Mutations in a minibinder against a Planctomycetota pRiA4b Orf3-like protein

The starting design is an 88-residue helical minibinder that rests its second and third helices against the target, a plasmid pRiA4b Orf3-like domain-containing protein from Planctomycetota. All structures and binding outcomes here are computed, not measured.

Target sequence: MSQAVFVLKVGLSGCEDIWRRIAVRGSQTLDDLHEAIFDAFDRYDEHLYSFYFPKPGSRGRARKRDGKEYTSSVMAEEESAFGEDDAPGNAEDTRMDSLGLKPRRKFHYLFDFGDEWWHDITVEQIDAPAERGKYPRILQKQGESPPQYPDSDEMDD

Starting design: MSEEEYRRYLRFLLTANQDMADAYALMLGGRISEAVRRIFEIAGRASASYGERIDRGELSEEEMRRIEIILRFALKEIRRRYERALRQ

Predicted structure:
């Protein structure tokens, strides 16, 4: 039984001062991680999302989309229905402990296919001791979350 | 909602997606991001694969539910880009 806790640093791309450190259990899924990131950045309006895992040996210059993709279940199911071998994985079915994650591994999270909020994720620990309480959980926050819809927030206020 | 009402709703979503994709392509002169292009391709495939089948009642409940979600989110994902382009 995986009791392992993964500790991930999730940064908003291009903003070194805005990040969250999140703990998630190995038995939880990429969809659970998505929900934790959604909450950690104070988002309120749901969108499609994807995780991208660059190929081993890729340098930081690789395109973020170059590598294995796991996406929202409806997207994964629709693309699988057409029988393509390169269909993305289903984030709801993918456990954190199935990804072969190691410390310092980097991957990316795209939230909102229209506005494209990119996040850069670094694995900090894979075997942190479990503590009592709910997982996923936010361990640390740095910087204020930007508004999900900046122009809309200005209008509403 | 009745099954007939639900099928009409799906037809509405298909039409709205096609209209939005056409308008967006005209406004951007064909230059679109990869994420938006992916949404158009999925919506276009859904329209091509499911339009007549919706009318003939040939879809399972699971297929209709999946299509509804995809079409709703496809409109949602491009709406702000389209609305921003209109304000120019």
């Amino acid at each position: 039984m995986s009791q392992a806790v993964f500790v991930l640093k999730v940064g908003l791309s291009g903003c070194e001062d805005i990040w969250r450190r999140i703990a998630v259990r190995g038995s939880q899924t990429l969809d659970d991680l998505h929900e934790a990131i959604f909450d950690a950045f104070d988002r309120y309006d749901e969108h499609l999302y994807s995780f991208y895992f660059p190929k081993p040996g890729s340098r930081g210059r690789a395109r973020k989309r170059d590598g294995k993709e796991y996406t929202s279940s409806v997207m994964a199911e629709e693309e699988s229905a057409f029988g393509e071998d390169d269909a993305p994985g289903n984030a709801e079915d993918t456990r954190m402990d199935s990804l072969g994650l190691k410390p310092r591994r980097k991957f990316h999270y795209l939230f909102d296919f229209g506005d494209e909020w990119w996040h850069d994720i670094t694995v900090e620990q894979i075997d942190a001791p479990a503590e009592r309480g709910k997982y996923p959980r936010i361990l640390q926050k740095q910087g204020e979350s930007p508004p999900q819809y900046p122009d809309s927030d200005e209008m509403d206020d | 909602m009745s099954e007939e009402e639900y099928r009409r709703y799906l037809r509405f979503l298909l039409t709205a997606n096609q209209d939005m994709a056409d308008a967006y392509a005209l406004m951007l002169g064909g230059r679109i991001s990869e994420a938006v292009r992916r949404i158009f391709e999925i919506a276009g495939r859904a329209s091509a694969s499911y339009g007549e089948r919706i009318d003939r009642g040939e879809l399972s409940e699971e297929e209709m539910r999946r299509i509804e979600i995809i079409l709703r989110f496809a409109l949602k994902e491009i709406r702000r880009r389209y609305e921003r382009a209109l304000r120019q």

From helix 2, the binder's A35 and I39 touch target F113, I42 meets target M75, and R38 pairs with target E69 and E79. Helix 3 runs from target V74 and E78, past the target's D45–L48 loop, to its acidic D115 and D151. Each mutant is built on the running best, initially the starting design, and compared with it. Mutated positions always belong to the binder.

The first mutant is I39L, in helix 2, where the isoleucine touches only target F113. The variant's affinity probably rises above the running best. Leucine keeps F113 and also reaches target L48 and M75, so branching one carbon farther from the backbone appears to suit this nonpolar patch. I39L is carried forward.

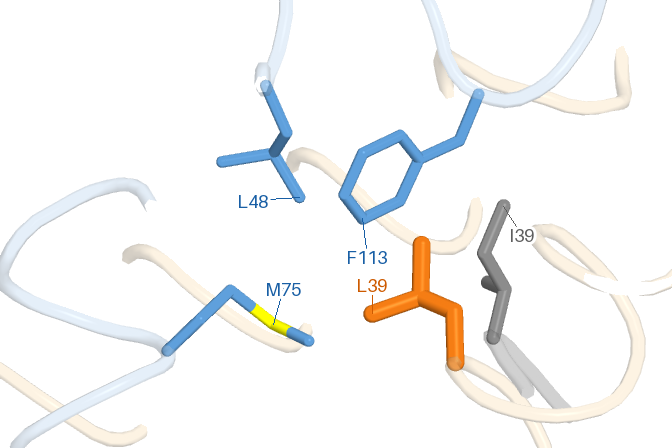
I39L with target L48, M75 and F113; in the close-ups, old side chains are gray, new ones orange and target residues blue. These views use one predicted model apiece and draw its polar contacts as dashes; some don't hold up in repeat predictions, and the text doesn't count them.

The next mutant combines R45L, R80H and R84N. R45 in helix 2 lies against target F82. In helix 3, R80 forms salt bridges with target D115 and D151 and touches Y149, while R84 contacts D151. These mutations likely make the design a looser binder than the running best. L45 still meets F82, and H80 and N84 both hydrogen-bond to D115, but the salt bridges are gone. Removing positive charge beside an acidic surface is a plausible cause, though no single mutation can be blamed. None is kept.

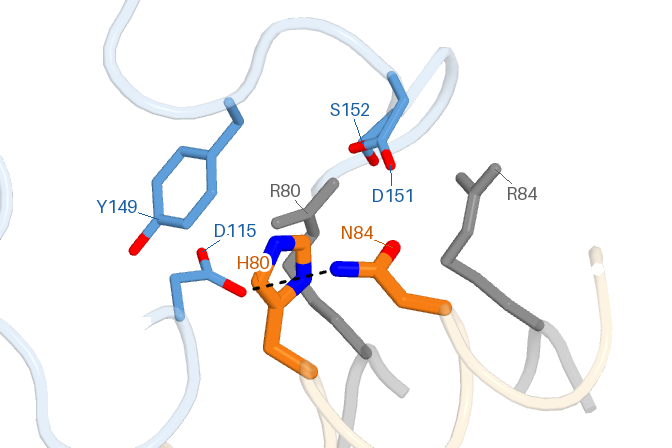
R80H and R84N with target D115, Y149, D151 and S152.

R66E and R80M alter opposite ends of the helix 3 contact surface. R66 lies along target V74, E77 and E78, pairing with the last, and R80 bridges to target D115 and D151. The short version for this pair: likely much worse binding. The prediction yields no reliable placement of the binder, so new contacts cannot be read. Glutamate at 66 would face other glutamates and methionine at 80 cannot form a salt bridge, so either could contribute. Both are dropped.

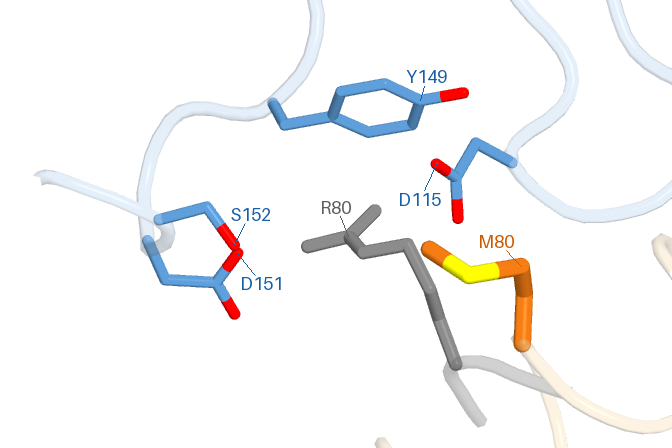
R80M, laid onto the earlier design's pose, with target D115, Y149, D151 and S152.

R38E reverses the charge of the helix 2 arginine that pairs with target E69 and E79. This variant's affinity probably sinks far below the running best. Again the binder finds no dependable position. Here the change stands alone, and the likely explanation is that attraction to two carboxylates turns into repulsion. R38 stays.

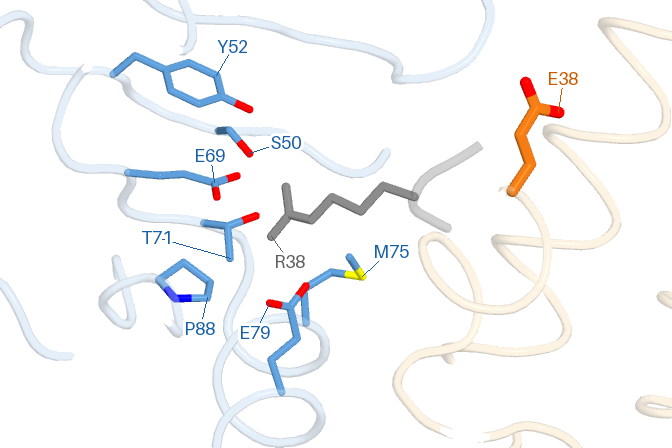
R38E, laid onto the earlier design's pose, with target S50, Y52, E69, T71, M75, E79 and P88.

A35L and R81G come together. A35 in helix 2 touches only target F113, and R81 in helix 3 just grazes target G114. The pair likely makes the design a much tighter binder than the running best. L35 spans target R65, L110, F113 and E116, whereas G81 remains marginal to the interface. The larger side chain at 35 plausibly fills space that alanine leaves empty, but its effect is not separated from that of the glycine. Both are carried forward.

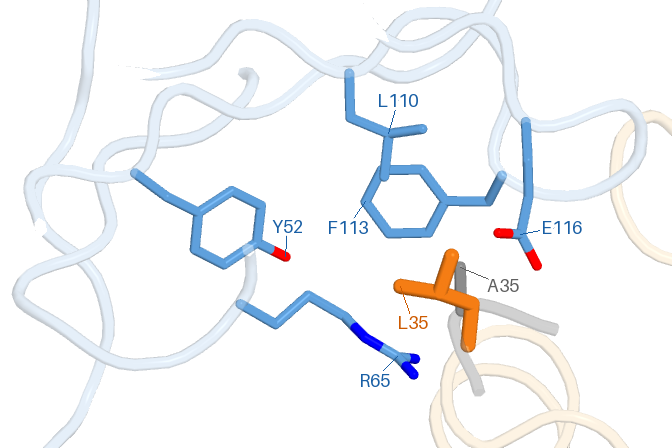
A35L with target Y52, R65, L110, F113 and E116.

F73L replaces the helix 3 ring that rests on target E46, H47 and L48. In short, the mutation likely brings no real change in binding. Leucine touches the same three residues, suggesting that this loop accepts a sizeable nonpolar side chain whether or not it is aromatic. The running best keeps F73.

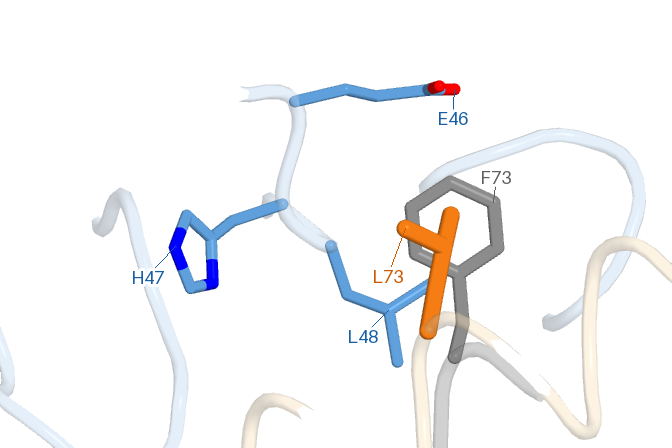
F73L with target E46, H47 and L48.

The following mutant carries I42N, F73S and R87K. I42 in helix 2 sits against target M75, E78 and E79, F73 covers target E46 through L48, and R87, at the end of helix 3, pairs with target D151. Its affinity probably falls well below the running best. N42 retains its neighbors and adds a hydrogen bond to E79, and K87 preserves the salt bridge, but S73 reaches only L48. Making two nonpolar contact residues polar may cost more than a hydrogen bond returns, although the individual effects are unresolved. All three are discarded.

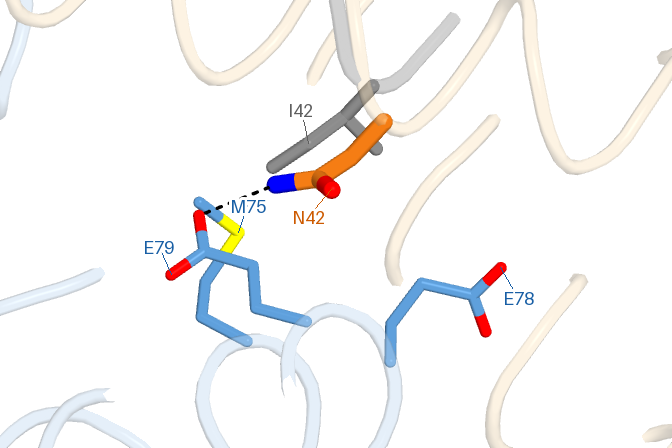
I42N with target M75, E78 and E79.

M27H, I70L and E77D are tested together. M27 in helix 1 has no lasting contact with the target. In helix 3, I70 touches target V74 and E78, while E77 hydrogen-bonds to target H47 and the L48 backbone and lies against F113 and the like-charged D112. The three likely make the design a tighter binder than the running best. H27 stays off the interface, L70 adds target M75, and D77 keeps the earlier contacts while gaining a hydrogen bond to the F113 backbone. Binder Y50 also acquires a hydrogen bond to target E78. Fuller packing at 70 and a closer fit of the shorter acid at 77 are both possible reasons. All three are carried forward.

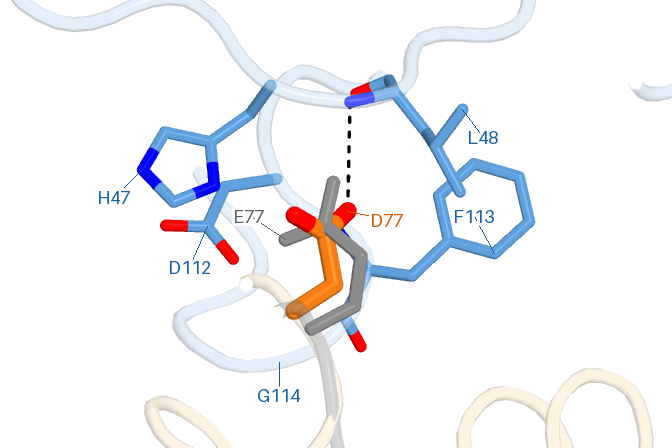
E77D with target H47, L48, D112, F113 and G114.

I69L and D77Q both fall in helix 3. I69 touches target V74, and D77 hydrogen-bonds to target H47 and the backbones of L48 and F113, close to D112. The short version here: likely worse binding. L69 still meets V74. Q77 removes the like-charge pairing with D112 and keeps the backbone bonds, but loses the bond to H47, and binder L39 and L70 both lose target M75. The H47 bond may be worth more than relief from repulsion, though I69L could share responsibility. Neither is kept.

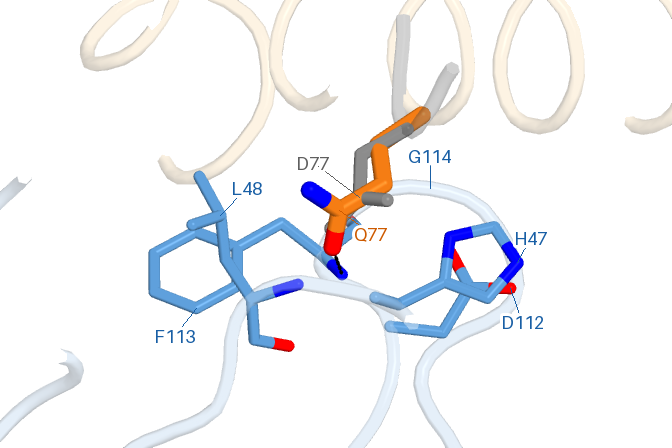
D77Q with target H47, L48, D112, F113 and G114.

I42M is next paired with F73L. I42 now touches target M75 and E79, and F73 lies on target E46, H47 and L48. The variant's affinity probably stays level with the running best. M42 keeps M75 and trades E79 for E78, and L73 covers the same loop residues as the ring. Both positions remain nonpolar, which may be why they tolerate the exchange. The running best is unchanged.

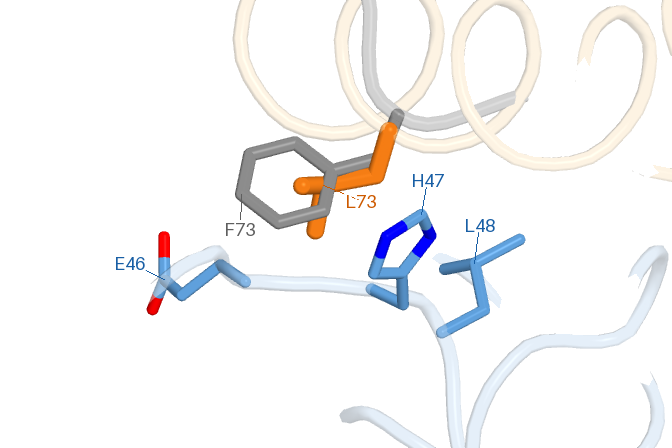
F73L with target E46, H47 and L48.

I42M is then tried alone, again replacing the isoleucine beside target M75 and E79. It likely leaves the binder neither tighter nor looser than the running best. This time methionine touches only target E78, so the exact partners of position 42 seem to matter little. I42 is retained.

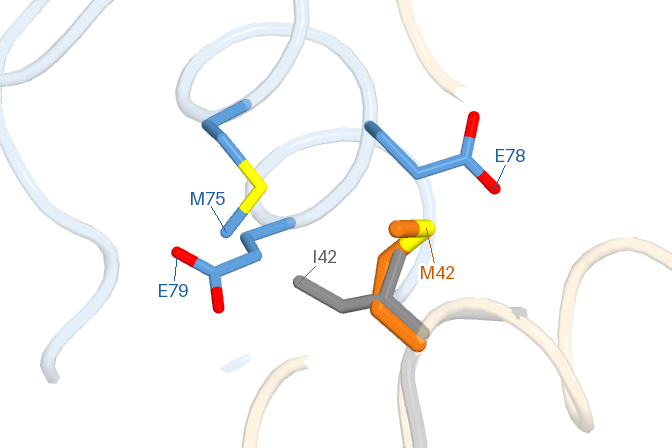
I42M with target M75, E78 and E79.

Another mutant joins G29P, in a loop without steady target contact, to I42M at the M75 and E79 site of the target. The outcome in brief: likely no change in binding. P29 also stays clear of the target, and M42 again meets E78. The loop apparently accommodates the rigid proline without benefit to the interface, and neither mutation is adopted.

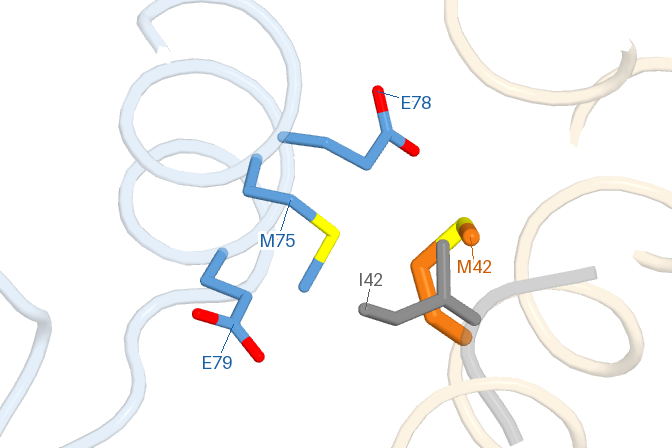
I42M, in the mutant that also carries G29P, with target M75, E78 and E79.

R38K, Y50P and R80Y alter both contact helices. R38 pairs with target E69 and E79 and touches M75 and F113, and Y50 hydrogen-bonds to target E78. R80 bridges to target D115 amid H47, D112, G114 and Y149. The variant's affinity probably drops far below the running best. No trustworthy arrangement of the complex emerges. Lysine keeps the charge but lacks arginine's broad hydrogen-bonding group, proline may distort helix 2, and tyrosine forfeits a salt bridge; any of these could be responsible. All are discarded.

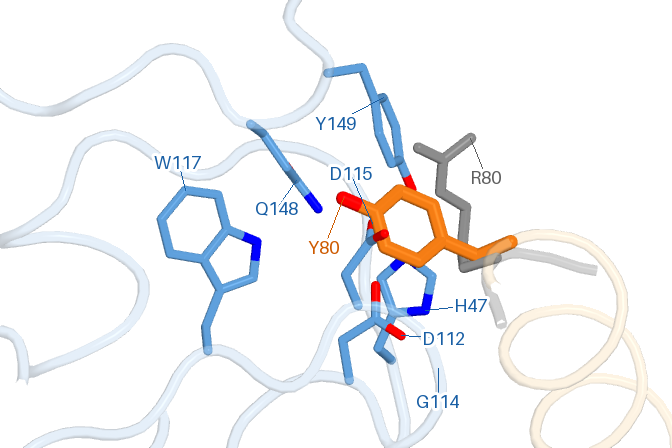
R80Y, laid onto the earlier design's pose, with target H47, D112, G114, D115, W117, Q148 and Y149.

L35E is combined with F73L. L35 contacts target R65, L110, F113 and E116, and F73 rests on the target's E46–L48 stretch. The pair likely makes the binder no tighter or looser than the running best. L73 keeps the loop contacts. E35 still touches L110 and F113 and forms a salt bridge with R65, which may offset its nearness to the like-charged E116. Position 35 thus seems to depend more on reach than on being strictly nonpolar. Neither mutation is kept.

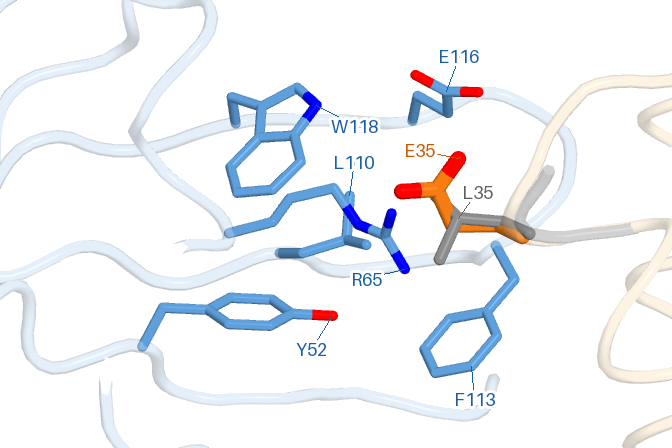
L35E with target Y52, R65, L110, F113, E116 and W118.

S33A, E34V and V36L cluster around the start of helix 2. S33, in the preceding loop, only brushes target E116, E34 forms salt bridges with target R63 and R65, and V36 skims target F113 and G114. The short version for this set: likely no change in binding. A33 and L36 remain peripheral, and V34 gives up both bridges, making only faint contact with R65. Those bridges may contribute little, as is common for solvent-exposed ion pairs. The set is not adopted.

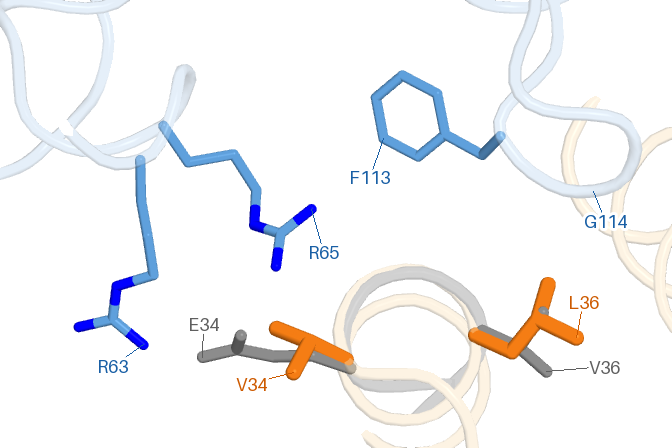
E34V and V36L with target R63, R65, F113 and G114.

The best design overall carries M27H, A35L, I39L, I70L, E77D and R81G. It is predicted to bind much better than the starting design, with a confidently modelled interface.

Final design: MSEEEYRRYLRFLLTANQDMADAYALHLGGRISELVRRLFEIAGRASASYGERIDRGELSEEEMRRIEILLRFALKDIRRGYERALRQ

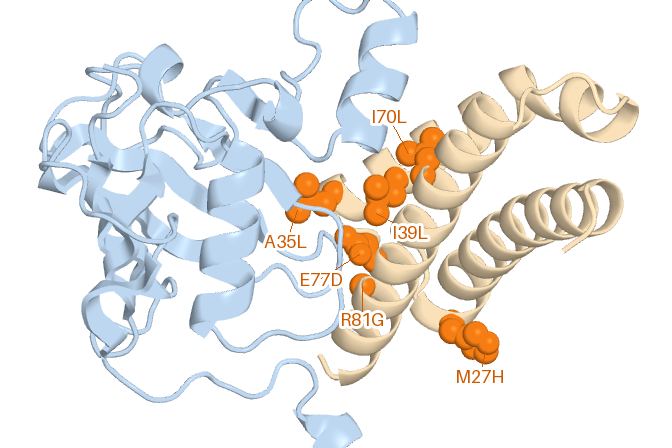
The whole final complex, with the target pale blue, the binder pale orange and the side chains that differ from the start as orange spheres.

The predictions favor a binder that covers the target's L48, M75 and F113 patch and meets the surrounding acids with positive charge. Leucine at binder position 39 and arginine at 38 have the most direct support, since each position was changed alone. Position 35 appears to need enough length to reach target L110 and R65, with leucine and glutamate comparable. Leucine at 70 and aspartate at 77, the latter hydrogen-bonded to target H47, are favored as part of a combined change. Arginine at 80, facing target D115, is worth keeping: every mutant lacking it is predicted to bind worse, though each carries other mutations.

Positions 42 and 73 accept isoleucine or methionine and phenylalanine or leucine, respectively, and the salt bridges at 34 look dispensable. The predictions argue most clearly against an acid at 38. With less certainty, because the changes came in groups, they also disfavor an acid at 66, small polar residues at 42 and 73, glutamine at 77 and proline at 50 within helix 2.